The target is Transcription activator effector binding, from Herpetosiphon.

Target sequence: MQVYERAGLTIAGLATRTTNQAEADPRTGLIGPLYQRFFGENISQQLANADLTSRYGVYTNYASDHQGEYDLIVGHAVSSDQPQPDGLIQITIPAQRYLRWQGTIAQPSDVIGMWMHIWEYFSQPQLYQRSYTADFEYYDFAQPDQAEIWIAIQ

Starting minibinder: MSLLEEFPDPEEASEFAKELLRNGDEKDRILAAQYLSYLKQFYAGELPGVVIDEELLEEIREVFR

Backbone model:
Amino acid sequence: MQVYERAGLTIAGLATRTTNQAEADPRTGLIGPLYQRFFGENISQQLANADLTSRYGVYTNYASDHQGEYDLIVGHAVSSDQPQPDGLIQITIPAQRYLRWQGTIAQPSDVIGMWMHIWEYFSQPQLYQRSYTADFEYYDFAQPDQAEIWIAIQ
Amino acid sequence: MSLLEEFPDPEEASEFAKELLRNGDEKDRILAAQYLSYLKQFYAGELPGVVIDEELLEEIREVFR
Repeated sequence: MQVYERAGLTIAGLATRTTNQAEADPRTGLIGPLYQRFFGENISQQLANADLTSRYGVYTNYASDHQGEYDLIVGHAVSSDQPQPDGLIQITIPAQRYLRWQGTIAQPSDVIGMWMHIWEYFSQPQLYQRSYTADFEYYDFAQPDQAEIWIAIQ
Repeated sequence: MSLLEEFPDPEEASEFAKELLRNGDEKDRILAAQYLSYLKQFYAGELPGVVIDEELLEEIREVFR
């Protein structure tokens, strides 16, 4: 697989803290309510200096590995030199190395399927280890049937 | 996937979003395009009433050109 190096990236939006186990049960899932608020309150257009041509879902602040607690931030890339309105958050992902997966969203749960392939990849012997610093989903609205998942590596 | 249950009626929401995309002002069209893209990403094919076809995808692309 190709290794990608990226400079730092600042994301602003809304955040929640959850586990994959909590998300498997609609009674305890927090990602759905996060997206409901994100679109219902039009958070995109409240962000200062945001690039609205794409959306990020950033997974960070891992308690352990992919089975533990993590934060999810849904939002847009922004300039790090402007404050955001109260109640909105801003994080900076450091310059780091990634592996990248890209897929066409043609079937139900294709994004989840991409994550399942990633988890299987790292469950087997390979050259790379996840750093668990920050990973992200990337959605380019000029290619609205595509998704990318970027996994940070040591 | 619990995301379907967080939008009580994604079929109605998608039809409203299509209305905004086609007939709304710039601000409404951006919101609608982002929301329809989100539905494509997480619900495509799971709900028969949520249809994001190639024509709609092109309408979404046009908002961001």

All structures and binding effects described here are model predictions, not experimental findings.

Step 1 made the changes Tyr35Gln/Leu57Pro, and the predicted effect was strongly negative. In the starting binder, Tyr35 on helix 2 rested against target Phe39, and Leu57 on helix 3 against target Pro144. The variant could not be placed reliably on the target. Glutamine gives up an aromatic face and proline tends to break a helix, so either change could have been responsible. The starting design remained the parent, the best design so far, on which the next change was made.

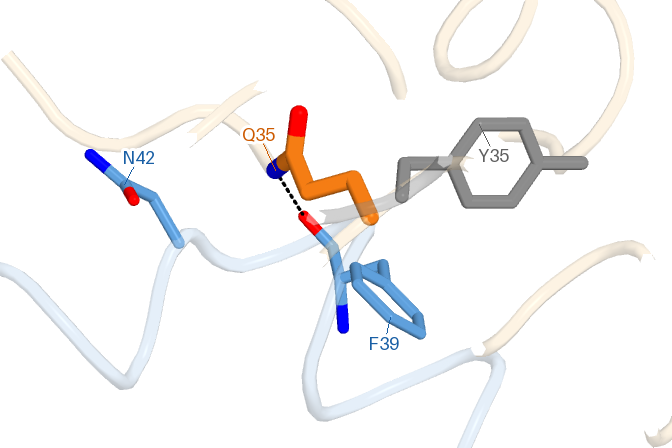
Tyr35Gln near target Phe39 and Asn42, with the old side chain in gray, the new one in orange and target residues in blue. In every panel, a dashed line is a polar contact in that particular model; a bond that most other predictions lack is treated as absent in the text.

Step 2, Lys27Ser/Ser37Ile, ranked about level with the parent and was not kept. Binder Lys27 had lain against target Gln45 and hydrogen-bonded to it through its own backbone, whereas serine only grazed target Asn42 and Gln45. Isoleucine at 37 kept serine's contact with target Phe141 and also reached Pro144. With other contacts both gained and lost, the changes may have been individually neutral or may have offset each other.

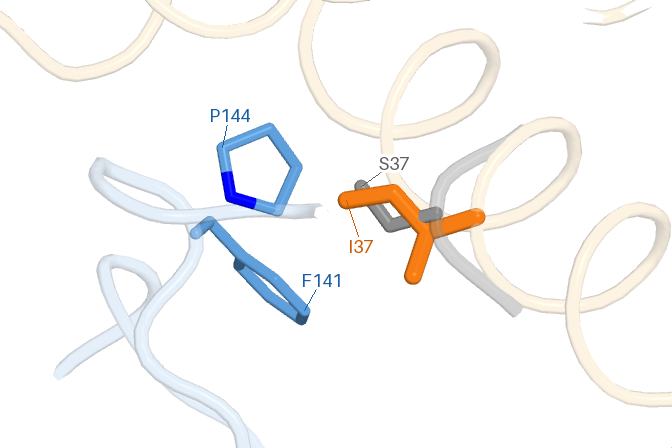
Ser37Ile beside target Phe141 and Pro144.

In step 3, Lys40Tyr was predicted to strengthen binding. The lysine, on helix 2, had donated a hydrogen bond to the backbone of target Ile105. Tyrosine preserved that bond and also settled against target Ile105 and Asp145. A fairly rigid ring tipped with a hydroxyl probably suited this loop surface because it could cover more of it while still supplying a polar partner. This variant became the parent.

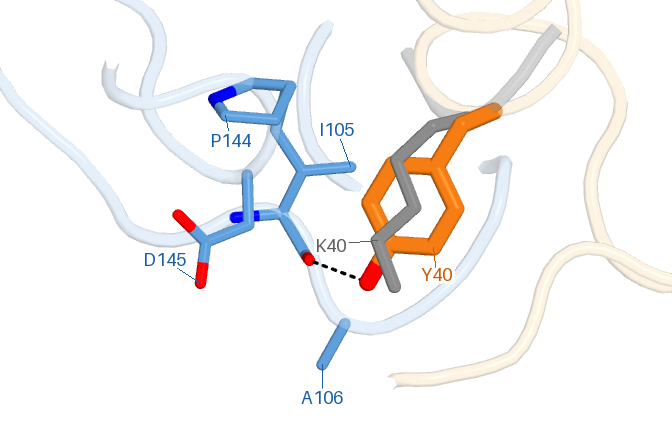
Lys40Tyr among target Ile105, Ala106, Pro144 and Asp145.

Lys27His/Gly45Met, in step 4, left predicted binding essentially unchanged. Histidine reproduced lysine's contacts with target Gln45, which is understandable for a hydrogen bond made by the binder's backbone. Binder position 45, in a loop, had no lasting contact with the target as either glycine or methionine. Contacts near the binder's N-terminus rearranged to no net benefit, and the parent was retained.

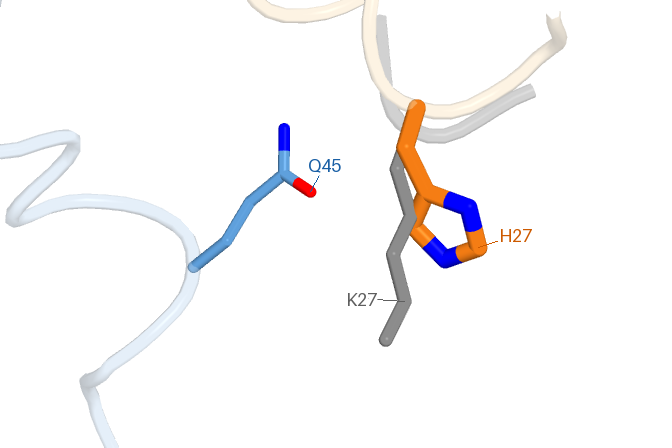
Lys27His next to target Gln45.

Step 5 tried Ser37Leu, which was computed to be unfavorable. Like the earlier isoleucine, leucine touched target Pro144 as well as Phe141. Elsewhere, despite some new contacts, the hydrogen bonds from binder Lys27 to target Gln45 and from binder Gln34 to the backbone of target Leu52 disappeared. Bulky side chains here seemed to buy local contact at a cost to the surrounding fit, and the change was dropped.

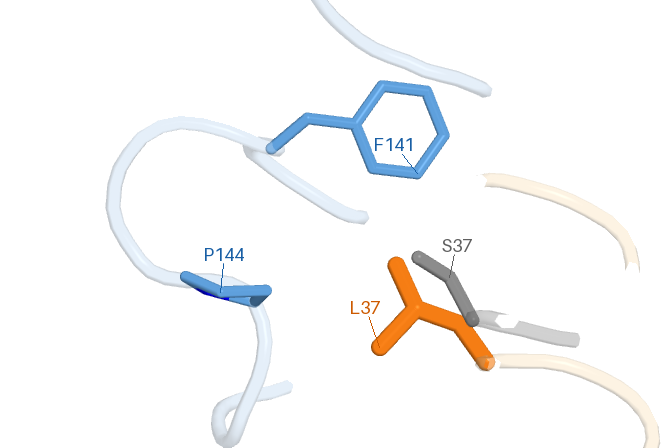
Ser37Leu beside target Phe141 and Pro144.

The predicted effect of Ser2Asn, in step 6, was neutral. In the binder's N-terminal loop, serine and asparagine each lay against target Gly40 and hydrogen-bonded to its backbone. One small polar residue apparently did the job as well as the other, and the parent kept its serine.

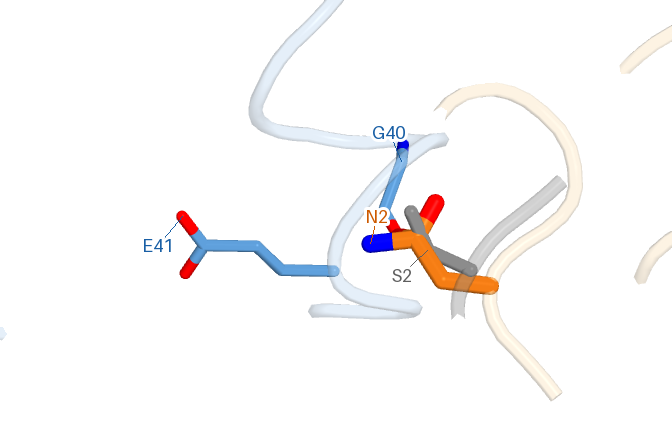
Ser2Asn near target Gly40 and Glu41.

Step 7 combined Tyr38Glu/Arg61Ile and ranked far lower. Binder Tyr38 had nestled against the rings of target Tyr35 and Phe39. Glutamate still touched Phe39, reached Phe141 and formed a salt bridge with target Arg55, but no longer met target Tyr35. On helix 3, isoleucine kept arginine's contact with target Pro144 while losing Ala142 and a salt bridge to Asp145. The whole binder also shifted. The new charge pair apparently could not repay these losses, although the blame cannot be assigned to either change alone. Neither was kept.

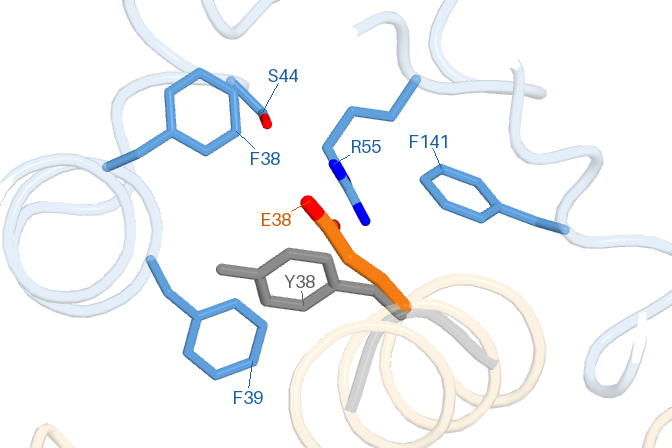
Tyr38Glu with target Phe38, Phe39, Ser44, Arg55 and Phe141, the old binder overlaid on the new pose.

Val51Glu, in step 8, made no appreciable difference to predicted binding. Neither valine nor glutamate at this binder loop position engaged the target consistently, so the added charge probably faced solvent. New contacts elsewhere, including binder Ala44 with target Gln107, brought no evident advantage, and the parent stood.

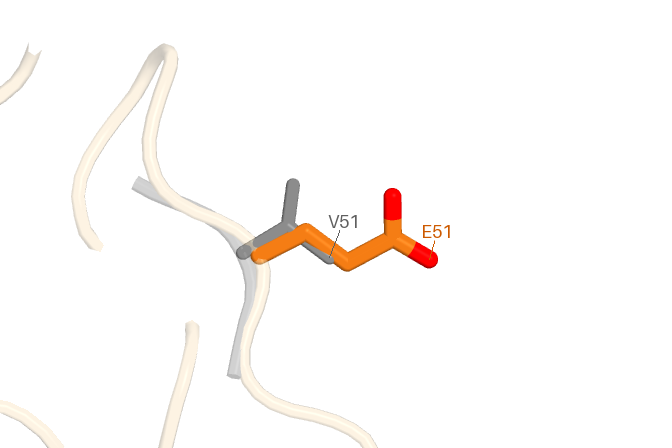
Val51Glu, with no target residue near enough to be drawn.

Step 9 introduced Phe64Pro, and predicted binding was much weaker. Near the end of helix 3, the phenylalanine had leaned on target Thr53 and Phe141. With proline there, no dependable bound arrangement emerged. Proline removes both a large hydrophobic ring and the backbone NH that a helix uses for hydrogen bonding, so lost contact and local distortion were both plausible causes. The change was discarded.

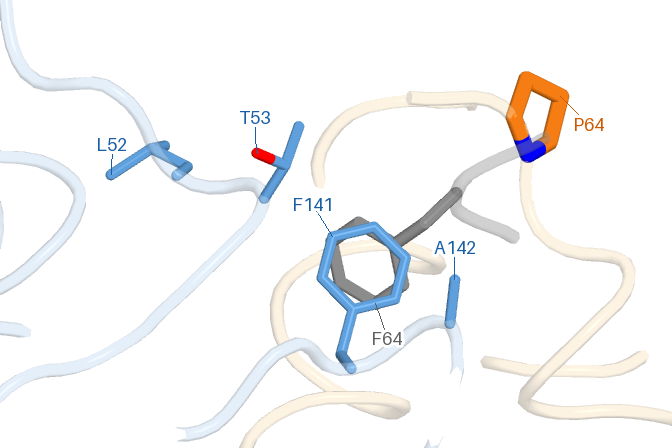
Phe64Pro with target Leu52, Thr53, Phe141 and Ala142.

In step 10, Ser37Ala was computed to be favorable. Both residues touched target Phe141, so the contacts alone did not explain the gain. Alanine favors a helix more than serine does, and it may have offered the ring a nonpolar neighbor without the bulk of isoleucine or leucine. It joined Tyr40 in the new parent.

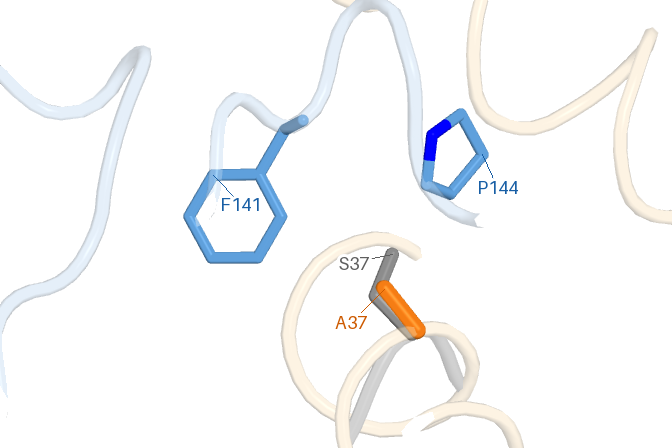
Ser37Ala beside target Phe141 and Pro144.

Step 11, Leu4Arg, ranked about the same as the parent. Leucine in the binder's N-terminal loop had touched target Gln36 and Phe39, while arginine found no stable partner. That these contacts could go without a clear penalty suggested they contributed little. The change was not carried forward.

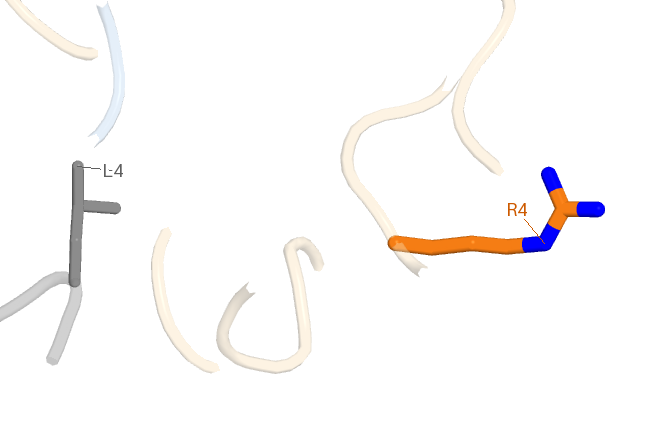
Leu4Arg, with the old binder overlaid on the new pose and no target residue close enough to show.

Gln41Lys, in step 12, was predicted to weaken binding. From helix 2, glutamine had hydrogen-bonded to target Arg55 and to the backbone of target Pro144. Lysine stayed in contact with target Ile105 and Tyr139 but made neither bond. An amide can both accept and donate hydrogen bonds, whereas lysine's amino group only donates, and its positive charge was probably unwelcome near Arg55. The parent kept Gln41.

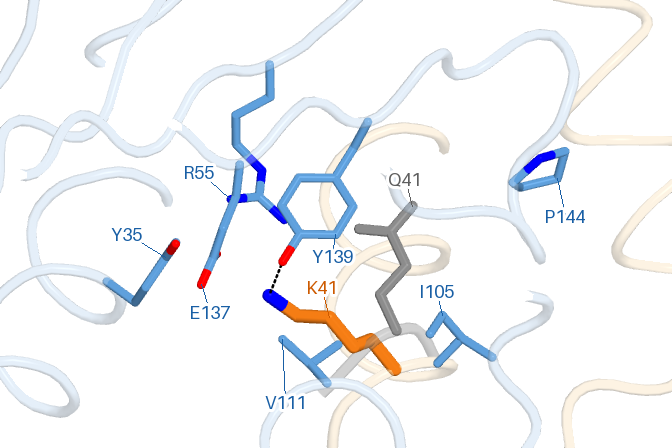
Gln41Lys surrounded by target residues including Arg55, Ile105, Tyr139 and Pro144.

For Gln34Arg/Glu46Asp, in step 13, the predicted effect was negative. Binder Gln34, on helix 2, had hydrogen-bonded to target Ser44 and the backbone of Leu52 while touching Phe141. Arginine lay against Leu52 and Phe141 without those bonds, and binder Lys27 and Leu31 lost hold of target Gln45 and Asn42, respectively. In the binder's loop, aspartate preserved glutamate's contact with target Pro108. The contacts pointed toward position 34, though the pair did not isolate it, and both changes were set aside.

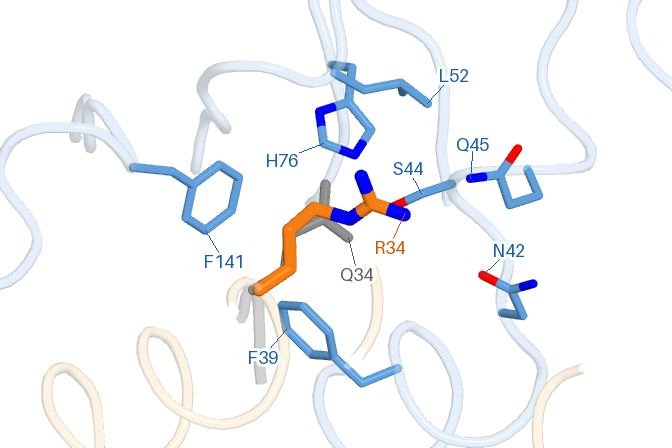
Gln34Arg among target residues including Asn42, Ser44, Gln45, Leu52 and Phe141.

Step 14 made the single change Gln34Trp, which ranked far lower. The model gave no trustworthy placement for this variant, so its contacts could not be read. Tryptophan was probably too large, and lacked the right polar groups, to replace an amide linking target Ser44 and Leu52. That reading also fitted the arginine variant, and glutamine stayed.

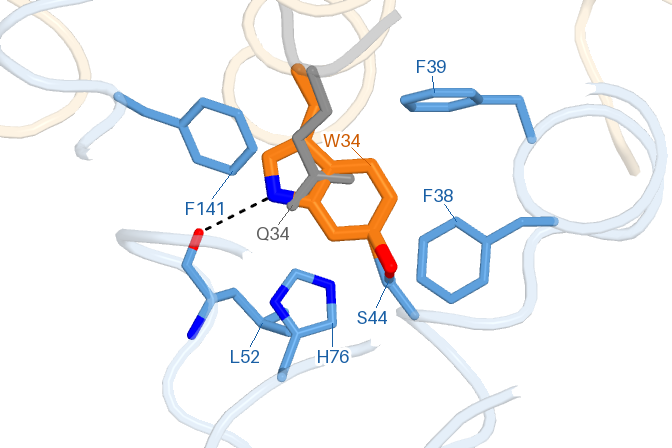
Gln34Trp with target Phe38, Phe39, Ser44, Leu52, His76 and Phe141.

Arg61Pro, in step 15, was computed to be highly unfavorable. In the parent, the arginine lay along target Ala142 and Pro144, but the variant had no well-defined position on the target. Every variant with a proline in helix 3 had now behaved this way, suggesting that the helix had to stay regular to meet this target loop. Loss of the arginine itself may also have mattered, and the parent was left as it was.

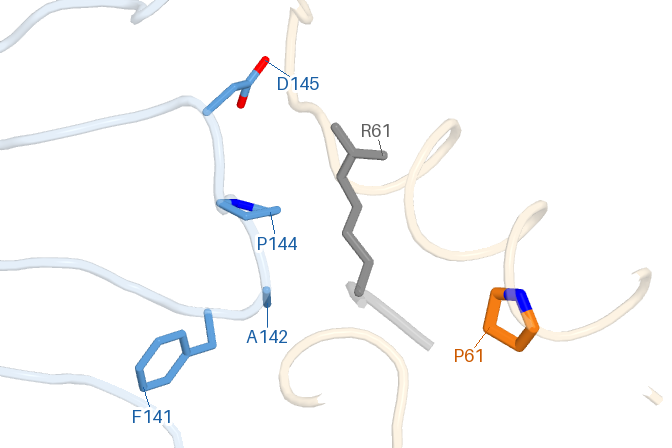
Arg61Pro near target Phe141, Ala142, Pro144 and Asp145, the variant overlaid on the earlier design's pose.

Step 16 paired Phe42Tyr/Leu56Ile, and predicted binding was stronger. Binder Phe42, on helix 2, had sat against target Tyr35, Val111 and Tyr139. Tyrosine gave up the Tyr35 contact, kept the others and added hydrogen bonds to Glu137 and Tyr139 on a target strand. Binder Ser2 also gained a backbone-to-backbone bond with target Gly40 and contact with Asn42. Position 56, on helix 3, had no persistent target contact before or after, so the new hydroxyl was the likelier cause, though neither change was tested alone. Both were kept.

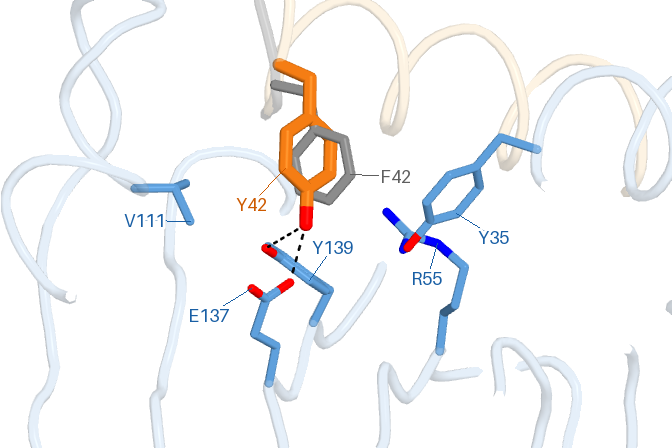
Phe42Tyr with target Tyr35, Arg55, Val111, Glu137 and Tyr139.

The best design overall carried Ser37Ala/Lys40Tyr/Phe42Tyr/Leu56Ile. It ranked far higher than the start, and its interface was predicted with confidence.

Final minibinder: MSLLEEFPDPEEASEFAKELLRNGDEKDRILAAQYLAYLYQYYAGELPGVVIDEEILEEIREVFR

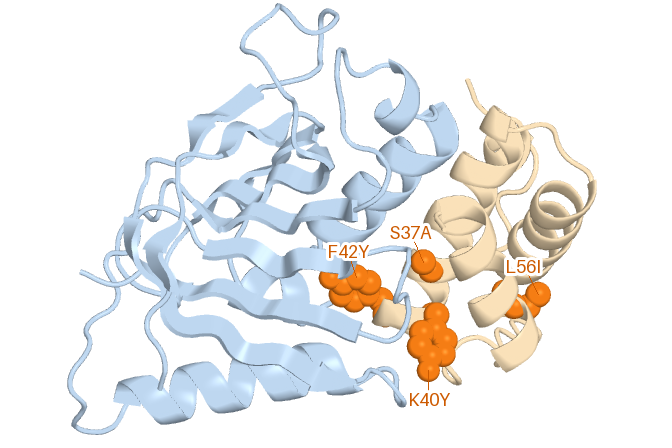
The final complex, with the target in pale blue, the binder in pale orange and side chains that differ from the start as orange spheres.

Against this target, the predictions favored an interface carried by binder helix 2 and supported by helix 3. On helix 2, they favored glutamine at 34, bonding to target Ser44 and Leu52, and at 41, bonding to target Arg55 and Pro144. Binder position 37 did best with a small nonpolar side chain against target Phe141. Tyrosine combined ring contact with hydrogen bonding at 40, beside target Ile105, and probably helped similarly at 42, beside target Glu137 and Tyr139. Aromatic residues at binder positions 35 and 38 covered target Phe39, although the evidence for them came from paired changes. On helix 3, the preferred designs kept Leu57, Ile60 and Arg61 against target Pro144, and Phe64 against target Thr53 and Phe141.

The predictions disfavored proline in helix 3, large replacements for binder Gln34, lysine at 41 and leucine at 37. The changes tried at binder positions 2, 4, 27, 45 and 51 mattered little. Overall, predicted binding was strongest when side chains covered the target's hydrophobic surface while leaving the central hydrogen bonds intact.